Target, a Pseudomonas integrase: MDVVKTLKPGKNGTKRLVEIYGDDLVAVRYRLDSKRQLSYTTVELIIERKPAPDKGINRTAQRIYQNRQTVGLRILRHETDLQRLVKSHGAKWQPARQVWLMRRGDAIKLGLSERIIEP

Starting nanobody: QVQLQESGGGLVQAGGSLRLSCAASGTDISDYLLGWYRQAPGKEREFVAAIDTRGYTNYADSVKGRFTISRDNAKNTVYLQMNSLKPEDTAVYYCAVMNLYGGGSGEYEYWGQGTQVTVSS

Here is the predicted structure of the unmutated complex.
Amino acid sequence: MDVVKTLKPGKNGTKRLVEIYGDDLVAVRYRLDSKRQLSYTTVELIIERKPAPDKGINRTAQRIYQNRQTVGLRILRHETDLQRLVKSHGAKWQPARQVWLMRRGDAIKLGLSERIIEP
Amino acid sequence: QVQLQESGGGLVQAGGSLRLSCAASGTDISDYLLGWYRQAPGKEREFVAAIDTRGYTNYADSVKGRFTISRDNAKNTVYLQMNSLKPEDTAVYYCAVMNLYGGGSGEYEYWGQGTQVTVSS
């Protein structure tokens, strides 16, 4: 399901959710699932607060951020098994760049690190 | 509680074969991506092979044609058949049960304790 709009706490349309979740509310997102013909409102919440490690949190946060970024994958036309693999996991073909788009973390788990083309 | 137990490692001469097994408990592997990774001393853990829920596979270039990943969902087990072993294949081998970030179910990642594979020349 695709995110179509994200609201920060305090913007119009978030008052009720701010009243419910308070300072734990990070974001309100509107989503569409075209396959099921449904729309959703979802919230992102802080579940736990604890002291951050000085250097560890910066590296961990950067790794999480990088792994969630969409990257291009160079997969050749004859590599149909790899095309099926990435497509089955939500990769999108981008005709303009001739690459498959996938989250970096997913590509790494599938063993495709060497095929990543940075934007 | 999810537990992954690797077995089948050991000492083998170059050119030999080994079959690694990873038996899972506390989870149903049929829903997940399965993988084998390895780590040699002083090196970072590296990808070896993966097999998804539909049976599609990918292999590291260094093992293509020599290693075969397979899954037996009925036995809740993933396998790695390793043929034509080389000294460079010497490492601790780990199995993993994972989902992908884009799956919408949160992150799910469990690792085995590892099994040593040593290939002598």
């Amino acid at each position: 399901m695709d995110v179509v709009k994200t609201l920060k706490p305090g913007k119009n349309g978030t008052k009720r959710l701010v009243e419910i979740y308070g300072d734990d509310l990070v974001a309100v997102r509107y989503r569409l699932d075209s396959k099921r013909q449904l729309s959703y409102t979802t919230v992102e919440l802080i579940i736990e607060r604890k002291p951050a490690p000085d250097k560890g949190i910066n590296r961990t946060a950067q790794r999480i951020y990088q792994n969630r970024q969409t990257v291009g994958l160079r997969i050749l036309r004859h590599e149909t098994d790899l095309q099926r693999l990435v497509k089955s996991h939500g990769a999108k073909w981008q005709p303009a760049r001739q690459v498959w788009l996938m989250r970096r973390g997913d590509a790494i788990k599938l063993g495709l690190s060497e095929r990543i083309i940075e934007p | 509680q999810v537990q992954l137990q690797e077995s089948g490692g050991g000492l083998v001469q170059a050119g030999g074969s080994l079959r690694l097994s990873c038996a899972a408990s506390g989870t149903d592997i049929s829903d997940y991506l399965l993988g084998w990774y390895r780590q040699a001393p002083g090196k970072e853990r590296e990808f070896v092979a993966a097999i998804d829920t539909r049976g599609y596979t990918n292999y590291a270039d260094s093992v293509k044609g020599r290693f075969t990943i397979s899954r037996d969902n009925a036995k809740n087990t993933v396998y790695l058949q390793m043929n034509s072993l080389k000294p460079e294949d010497t490492a601790v081998y780990y199995c993993a049960v994972m989902n992908l970030y884009g799956g919408g179910s949160g992150e799910y990642e469990y690792w085995g304790q590892g099994t040593q594979v040593t290939v002598s020349s």

The site is largely helical. The target's L82, L85 and L110 offer a hydrophobic surface, bordered by its H89, D106 and K109. The nanobody meets it with all three CDR loops and framework residues Y37 and F47. Numbering runs sequentially along each chain, and all mutations are in the binder. Every structure and binding effect here is computed, not measured.

## Round 1

Q: Binder Y108, in CDR3, only grazes target K109. What is the likely effect of Y108→E?

A: Likely no real change, so the starting design remains the current lead. Despite its complementary charge, the glutamate also just skims the lysine.

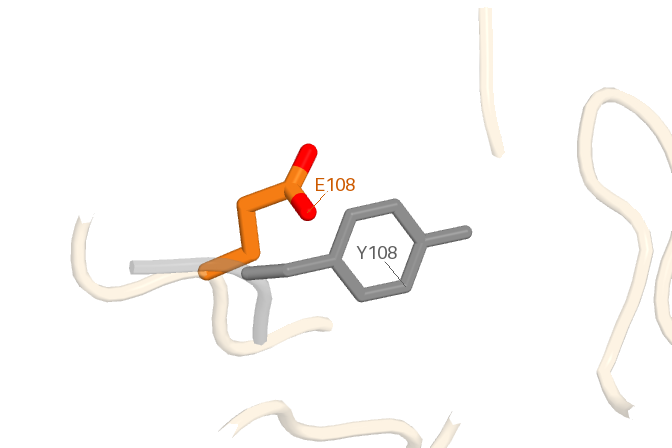
Y108→E, with the old side chain gray and the new orange; target residues, blue elsewhere, are too distant to appear. The close-ups each come from a single predicted structure, whose polar contacts are dashed; the discussion ignores those that don't recur across predictions.

## Round 2

Q: In CDR3, the backbone of G102 hydrogen-bonds to target D106. Would swapping the current lead for the G102→K variant improve binding?

A: No, the prediction is a lateral move. Lysine finds no lasting contact, which suggests that this backbone bond is dispensable on its own.

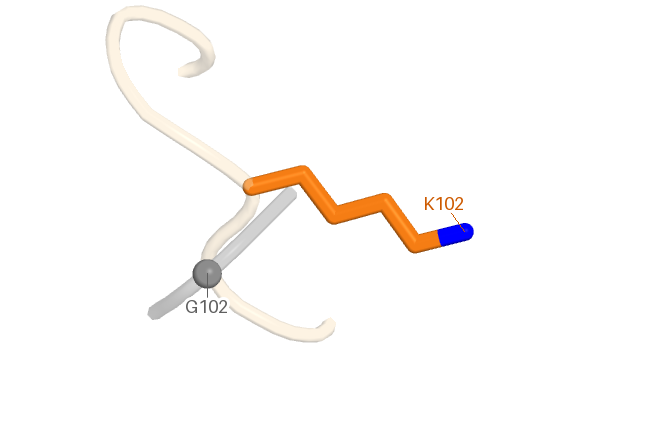
G102→K, with the old binder overlaid on the new pose and no target residue in range.

## Round 3

Q: R54, in CDR2, brushes target S88. Does the R54→M variant bind less well than the current lead?

A: Yes, predicted binding is far weaker, and the variant cannot be placed reliably on the target. So faint an original contact does not explain the loss.

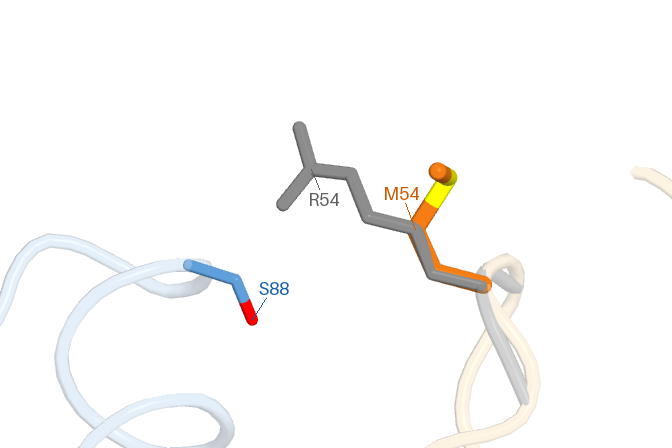
R54→M beside target S88, overlaid on the earlier pose.

## Round 4

Q: L33 in CDR1 rests on target K109 and L110. Binder D52 in CDR2 meets target L85 and hydrogen-bonds to H89, while binder L100 in CDR3 nestles among target H89, D106, K109 and L110. What should L33→H/D52→S/L100→R do?

A: A large loss in binding is likely, and no convincing pose emerges. Replacing two leucines with polar side chains probably spoils the hydrophobic contact, though no single mutation can be blamed.

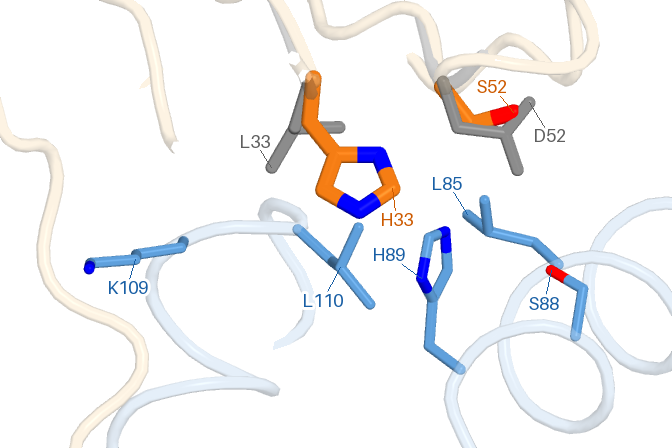
L33→H/D52→S on the earlier pose, with target L85, H89, K109 and L110.

## Round 5

Q: A50 in CDR2 grazes target K109. In CDR3, E107 has no steady partner, and Y101 lies against target N67 and G105, its backbone bonded to D106. Would A50→S/Y101→Q/E107→D improve on the current lead?

A: No, modelled binding is about level, and the lead stands. Serine stays marginal, glutamine keeps the backbone bond and hydrogen-bonds to target R103, and aspartate forms a salt bridge with target K109. These polar contacts may only repay the cost of shedding water.

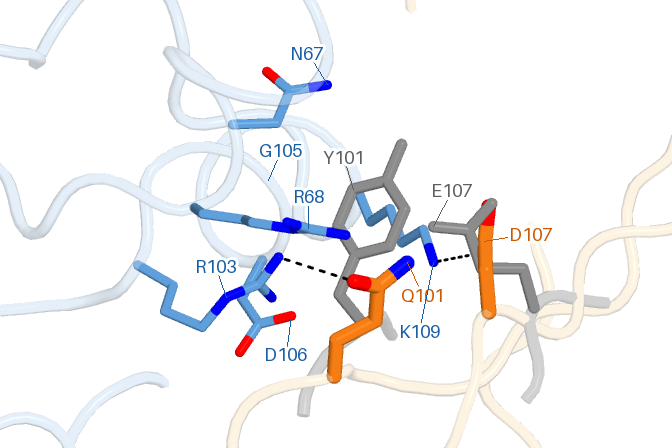
Y101→Q/E107→D with target N67, R103, D106 and K109.

## Round 6

Q: Binder A50 sits at the edge of target K109. Does the A50→G variant bind less well than the current lead?

A: No, it is expected to bind just as well, and is not adopted. Glycine makes no steady contact and binder Y56 leaves target R84, so both contacts seem minor.

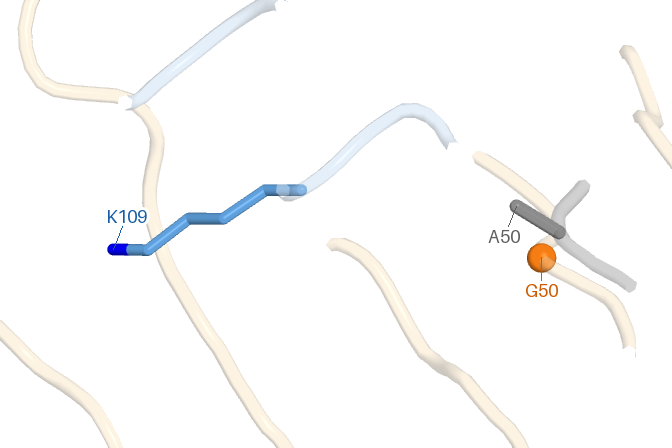
A50→G near target K109.

## Round 7

Q: In CDR3, M98 leans on target K109, to which binder N99 makes a backbone hydrogen bond. Binder Y101 touches target N67, G105 and D106. What is the likely effect of M98→F/N99→I/Y101→A?

A: Likely a gain in binding, and this becomes the current lead. Phenylalanine still meets target K109, isoleucine has no steady contact, and alanine lies against target R103 while keeping the backbone bond to D106. Binder L33 loses target K109, and binder D52 loses target H89. The contacts neither explain the gain nor single out a mutation.

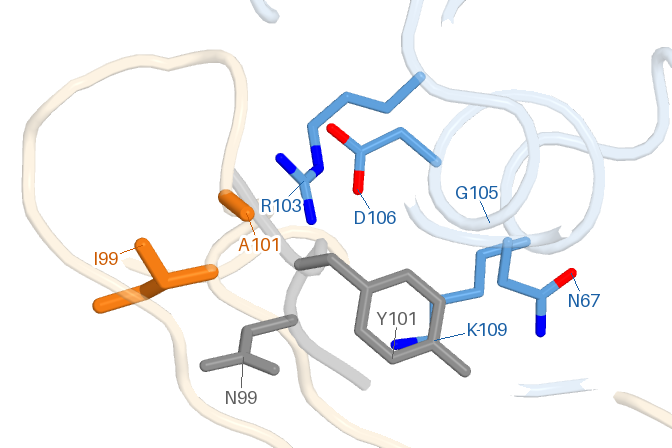
N99→I/Y101→A with target N67, R103, D106 and K109.

## Round 8

Q: Binder G102 still bonds through its backbone to target D106. Would moving to the G102→D variant help?

A: No, it is a large predicted setback. The pose shifts, aspartate finds no partner, and binder E109 loses its salt bridge to target K109, although binder L33 and D52 regain some packing. Since lysine is tolerated here in round 2, repulsion from target D106 may contribute.

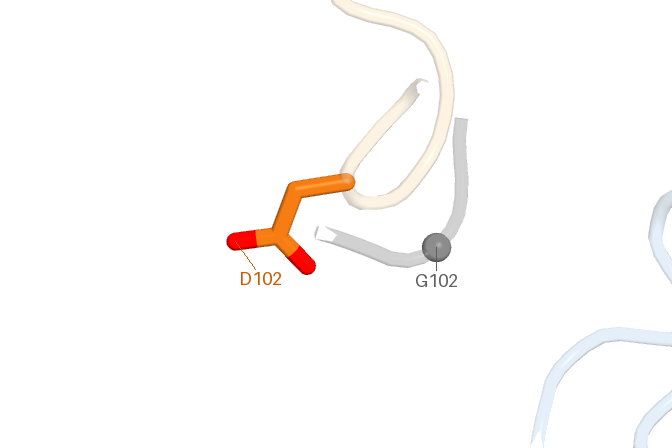
G102→D, with the old binder overlaid on the new pose and no target residue in range.

## Round 9

Q: T57, in CDR2, just reaches target L85. Does T57→L weaken binding relative to the current lead?

A: No, it is predicted to bind better and takes over as lead. Leucine lightly touches target L82 and L85, and binder D52 recovers its hydrogen bond to target H89. A nonpolar side chain plausibly suits this leucine patch, though the direct contact is slight.

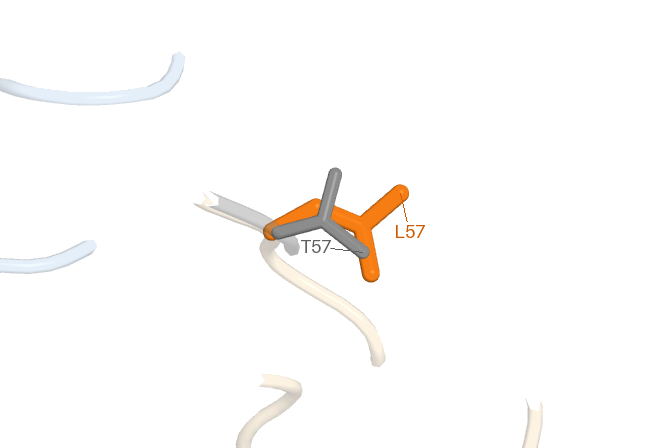
T57→L, with no target residue near enough to draw.

## Round 10

Q: Binder L100 sits among target H89, D106, K109 and L110. What is expected of L100→M?

A: Likely a large loss in binding. Methionine reaches the same residues and binder L33 regains target K109, but the salt bridge from binder E109 to that lysine disappears. Leucine's branched shape may matter as well as its hydrophobicity.

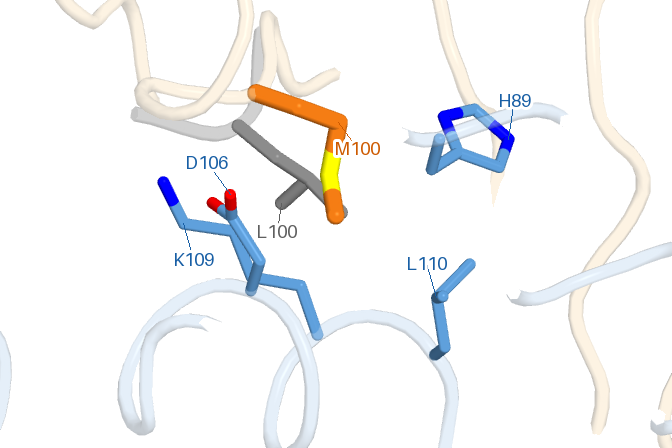
L100→M among target H89, D106, K109 and L110, with the old binder overlaid on the new pose.

## Round 11

Q: Binder G102 offers target D106 a backbone hydrogen bond. Would the G102→R variant make a better lead?

A: No, computed binding falls sharply. Arginine lies against target H89 and bonds to the backbone of target S88, while binder positions 101 and 102 both lose their bonds to target D106. Losing both may be what separates arginine from the tolerated lysine, tested in an earlier background.

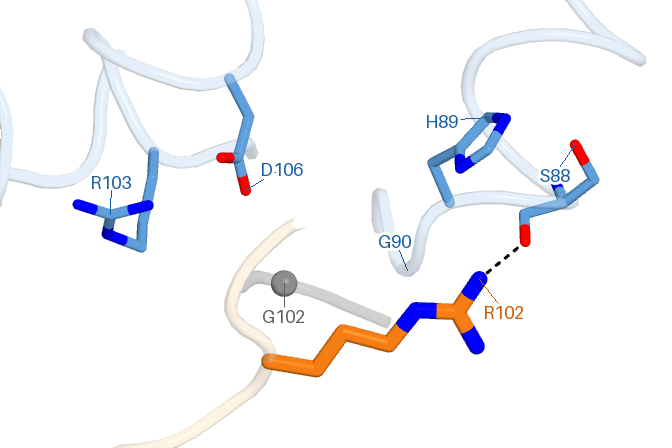
G102→R with target S88, H89, R103 and D106.

## Round 12

Q: Binder G103, in CDR3, skims target H89. Does the G103→A variant bind less well than the current lead?

A: No, about equally well in the model, so glycine stays. Alanine settles against target H89, and binder D61 and K64 no longer sit near the like-charged target E114 and R115, all without evident benefit.

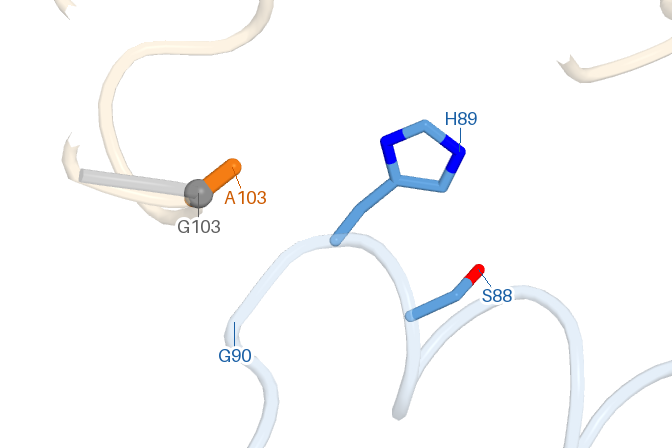
G103→A beside target S88, H89 and G90.

## Round 13

Q: Binder L100 contacts target H89, D106, K109 and L110. What is the likely effect of L100→T?

A: Likely a steep drop in binding. Threonine loses those contacts and the pose moves, breaking the backbone bonds to target D106 and binder E109's salt bridge. It is probably too short and polar to anchor the loop.

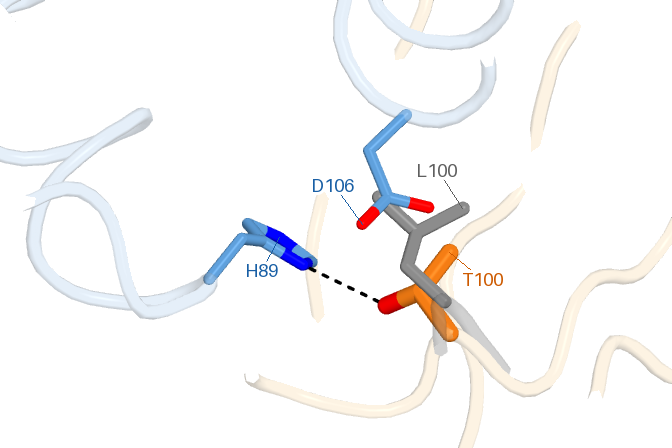
L100→T with target H89 and D106, the old binder overlaid on the new pose.

## Round 14

Q: Binder L33 touches target L110, and binder D52 meets target L85 and hydrogen-bonds to S88 and H89. Binder L100 spans target H89, D106, K109 and L110. Would L33→P/D52→R/L100→I improve the current lead?

A: No, a major setback is predicted, with no dependable pose. Proline could distort the backbone, arginine could crowd the helix, and isoleucine branches differently from leucine, but their effects cannot be separated.

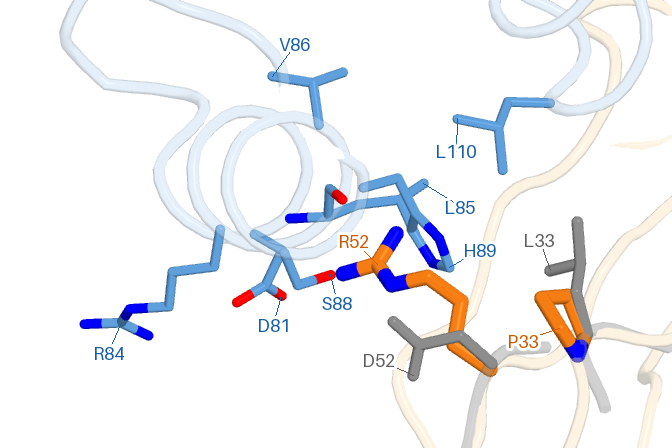
L33→P/D52→R on the earlier pose, with target L85, S88, H89 and L110.

## Round 15

Q: Binder L33 rests on target L110, CDR2's Y56 covers target R84 and L85, and binder G102 bonds to target D106. Does L33→I/Y56→D/G102→L bind less well than the current lead?

A: Yes, far less well by prediction, and its placement is uncertain. A carboxylate beside target L85 may be costly, but either of the other mutations could also be responsible.

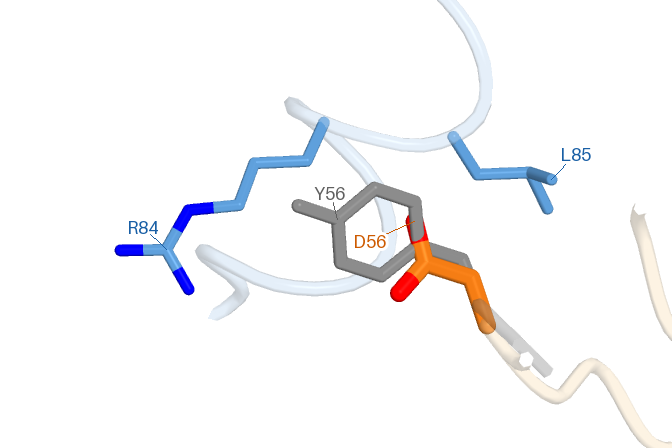
Y56→D on the earlier pose, beside target R84 and L85.

## Round 16

Q: Binder F98 lies against target K109. What is the likely effect of the reversion F98→M?

A: Likely a gain in binding, making this the current lead. Methionine keeps the contact, although binder D52 loses its hydrogen bond to target H89. A flexible chain may fit the lysine better than a ring does. Round 7's gain therefore probably comes from N99→I, Y101→A or both.

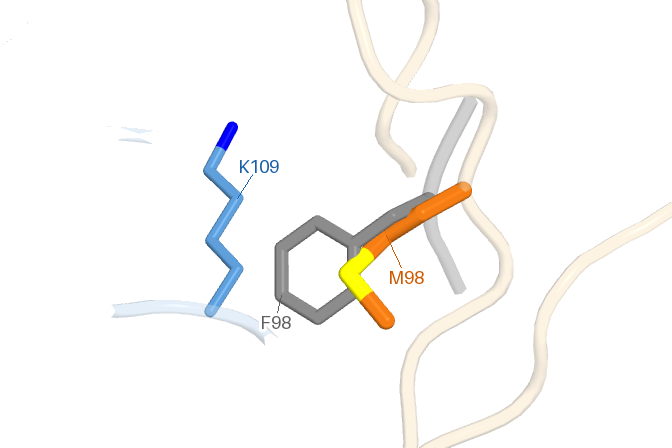
F98→M against target K109.

## The resulting design

The best design carries T57→L/N99→I/Y101→A: QVQLQESGGGLVQAGGSLRLSCAASGTDISDYLLGWYRQAPGKEREFVAAIDTRGYLNYADSVKGRFTISRDNAKNTVYLQMNSLKPEDTAVYYCAVMILAGGGSGEYEYWGQGTQVTVSS

It is predicted to bind far better than the start, with moderate confidence in the modelled interface.

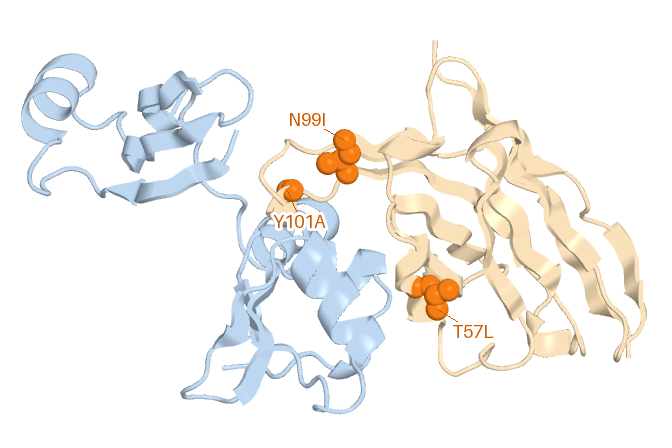
The final complex, with the target pale blue, the binder pale orange and the mutated side chains as orange spheres.

## What this target wants

The predictions favor leucine at binder position 100, seated among target H89, D106, K109 and L110. Beside it, they favor A101 and G102, whose backbones bond to target D106, along with I99. Target K109 is met by the binder's M98, Y37 and acidic E107 and E109; several large predicted losses coincide with losing the E109 salt bridge.

Over the target's leucine patch, the favored binder keeps nonpolar or aromatic L33, F47 and Y56, with L57 at the rim. Binder N58 bonds to the backbone of target L110 and G111, though it is never varied.

The predictions argue against methionine or threonine at binder position 100, aspartate or arginine at 102, and methionine in place of R54. Extra polar contacts alone do not guarantee better predicted binding.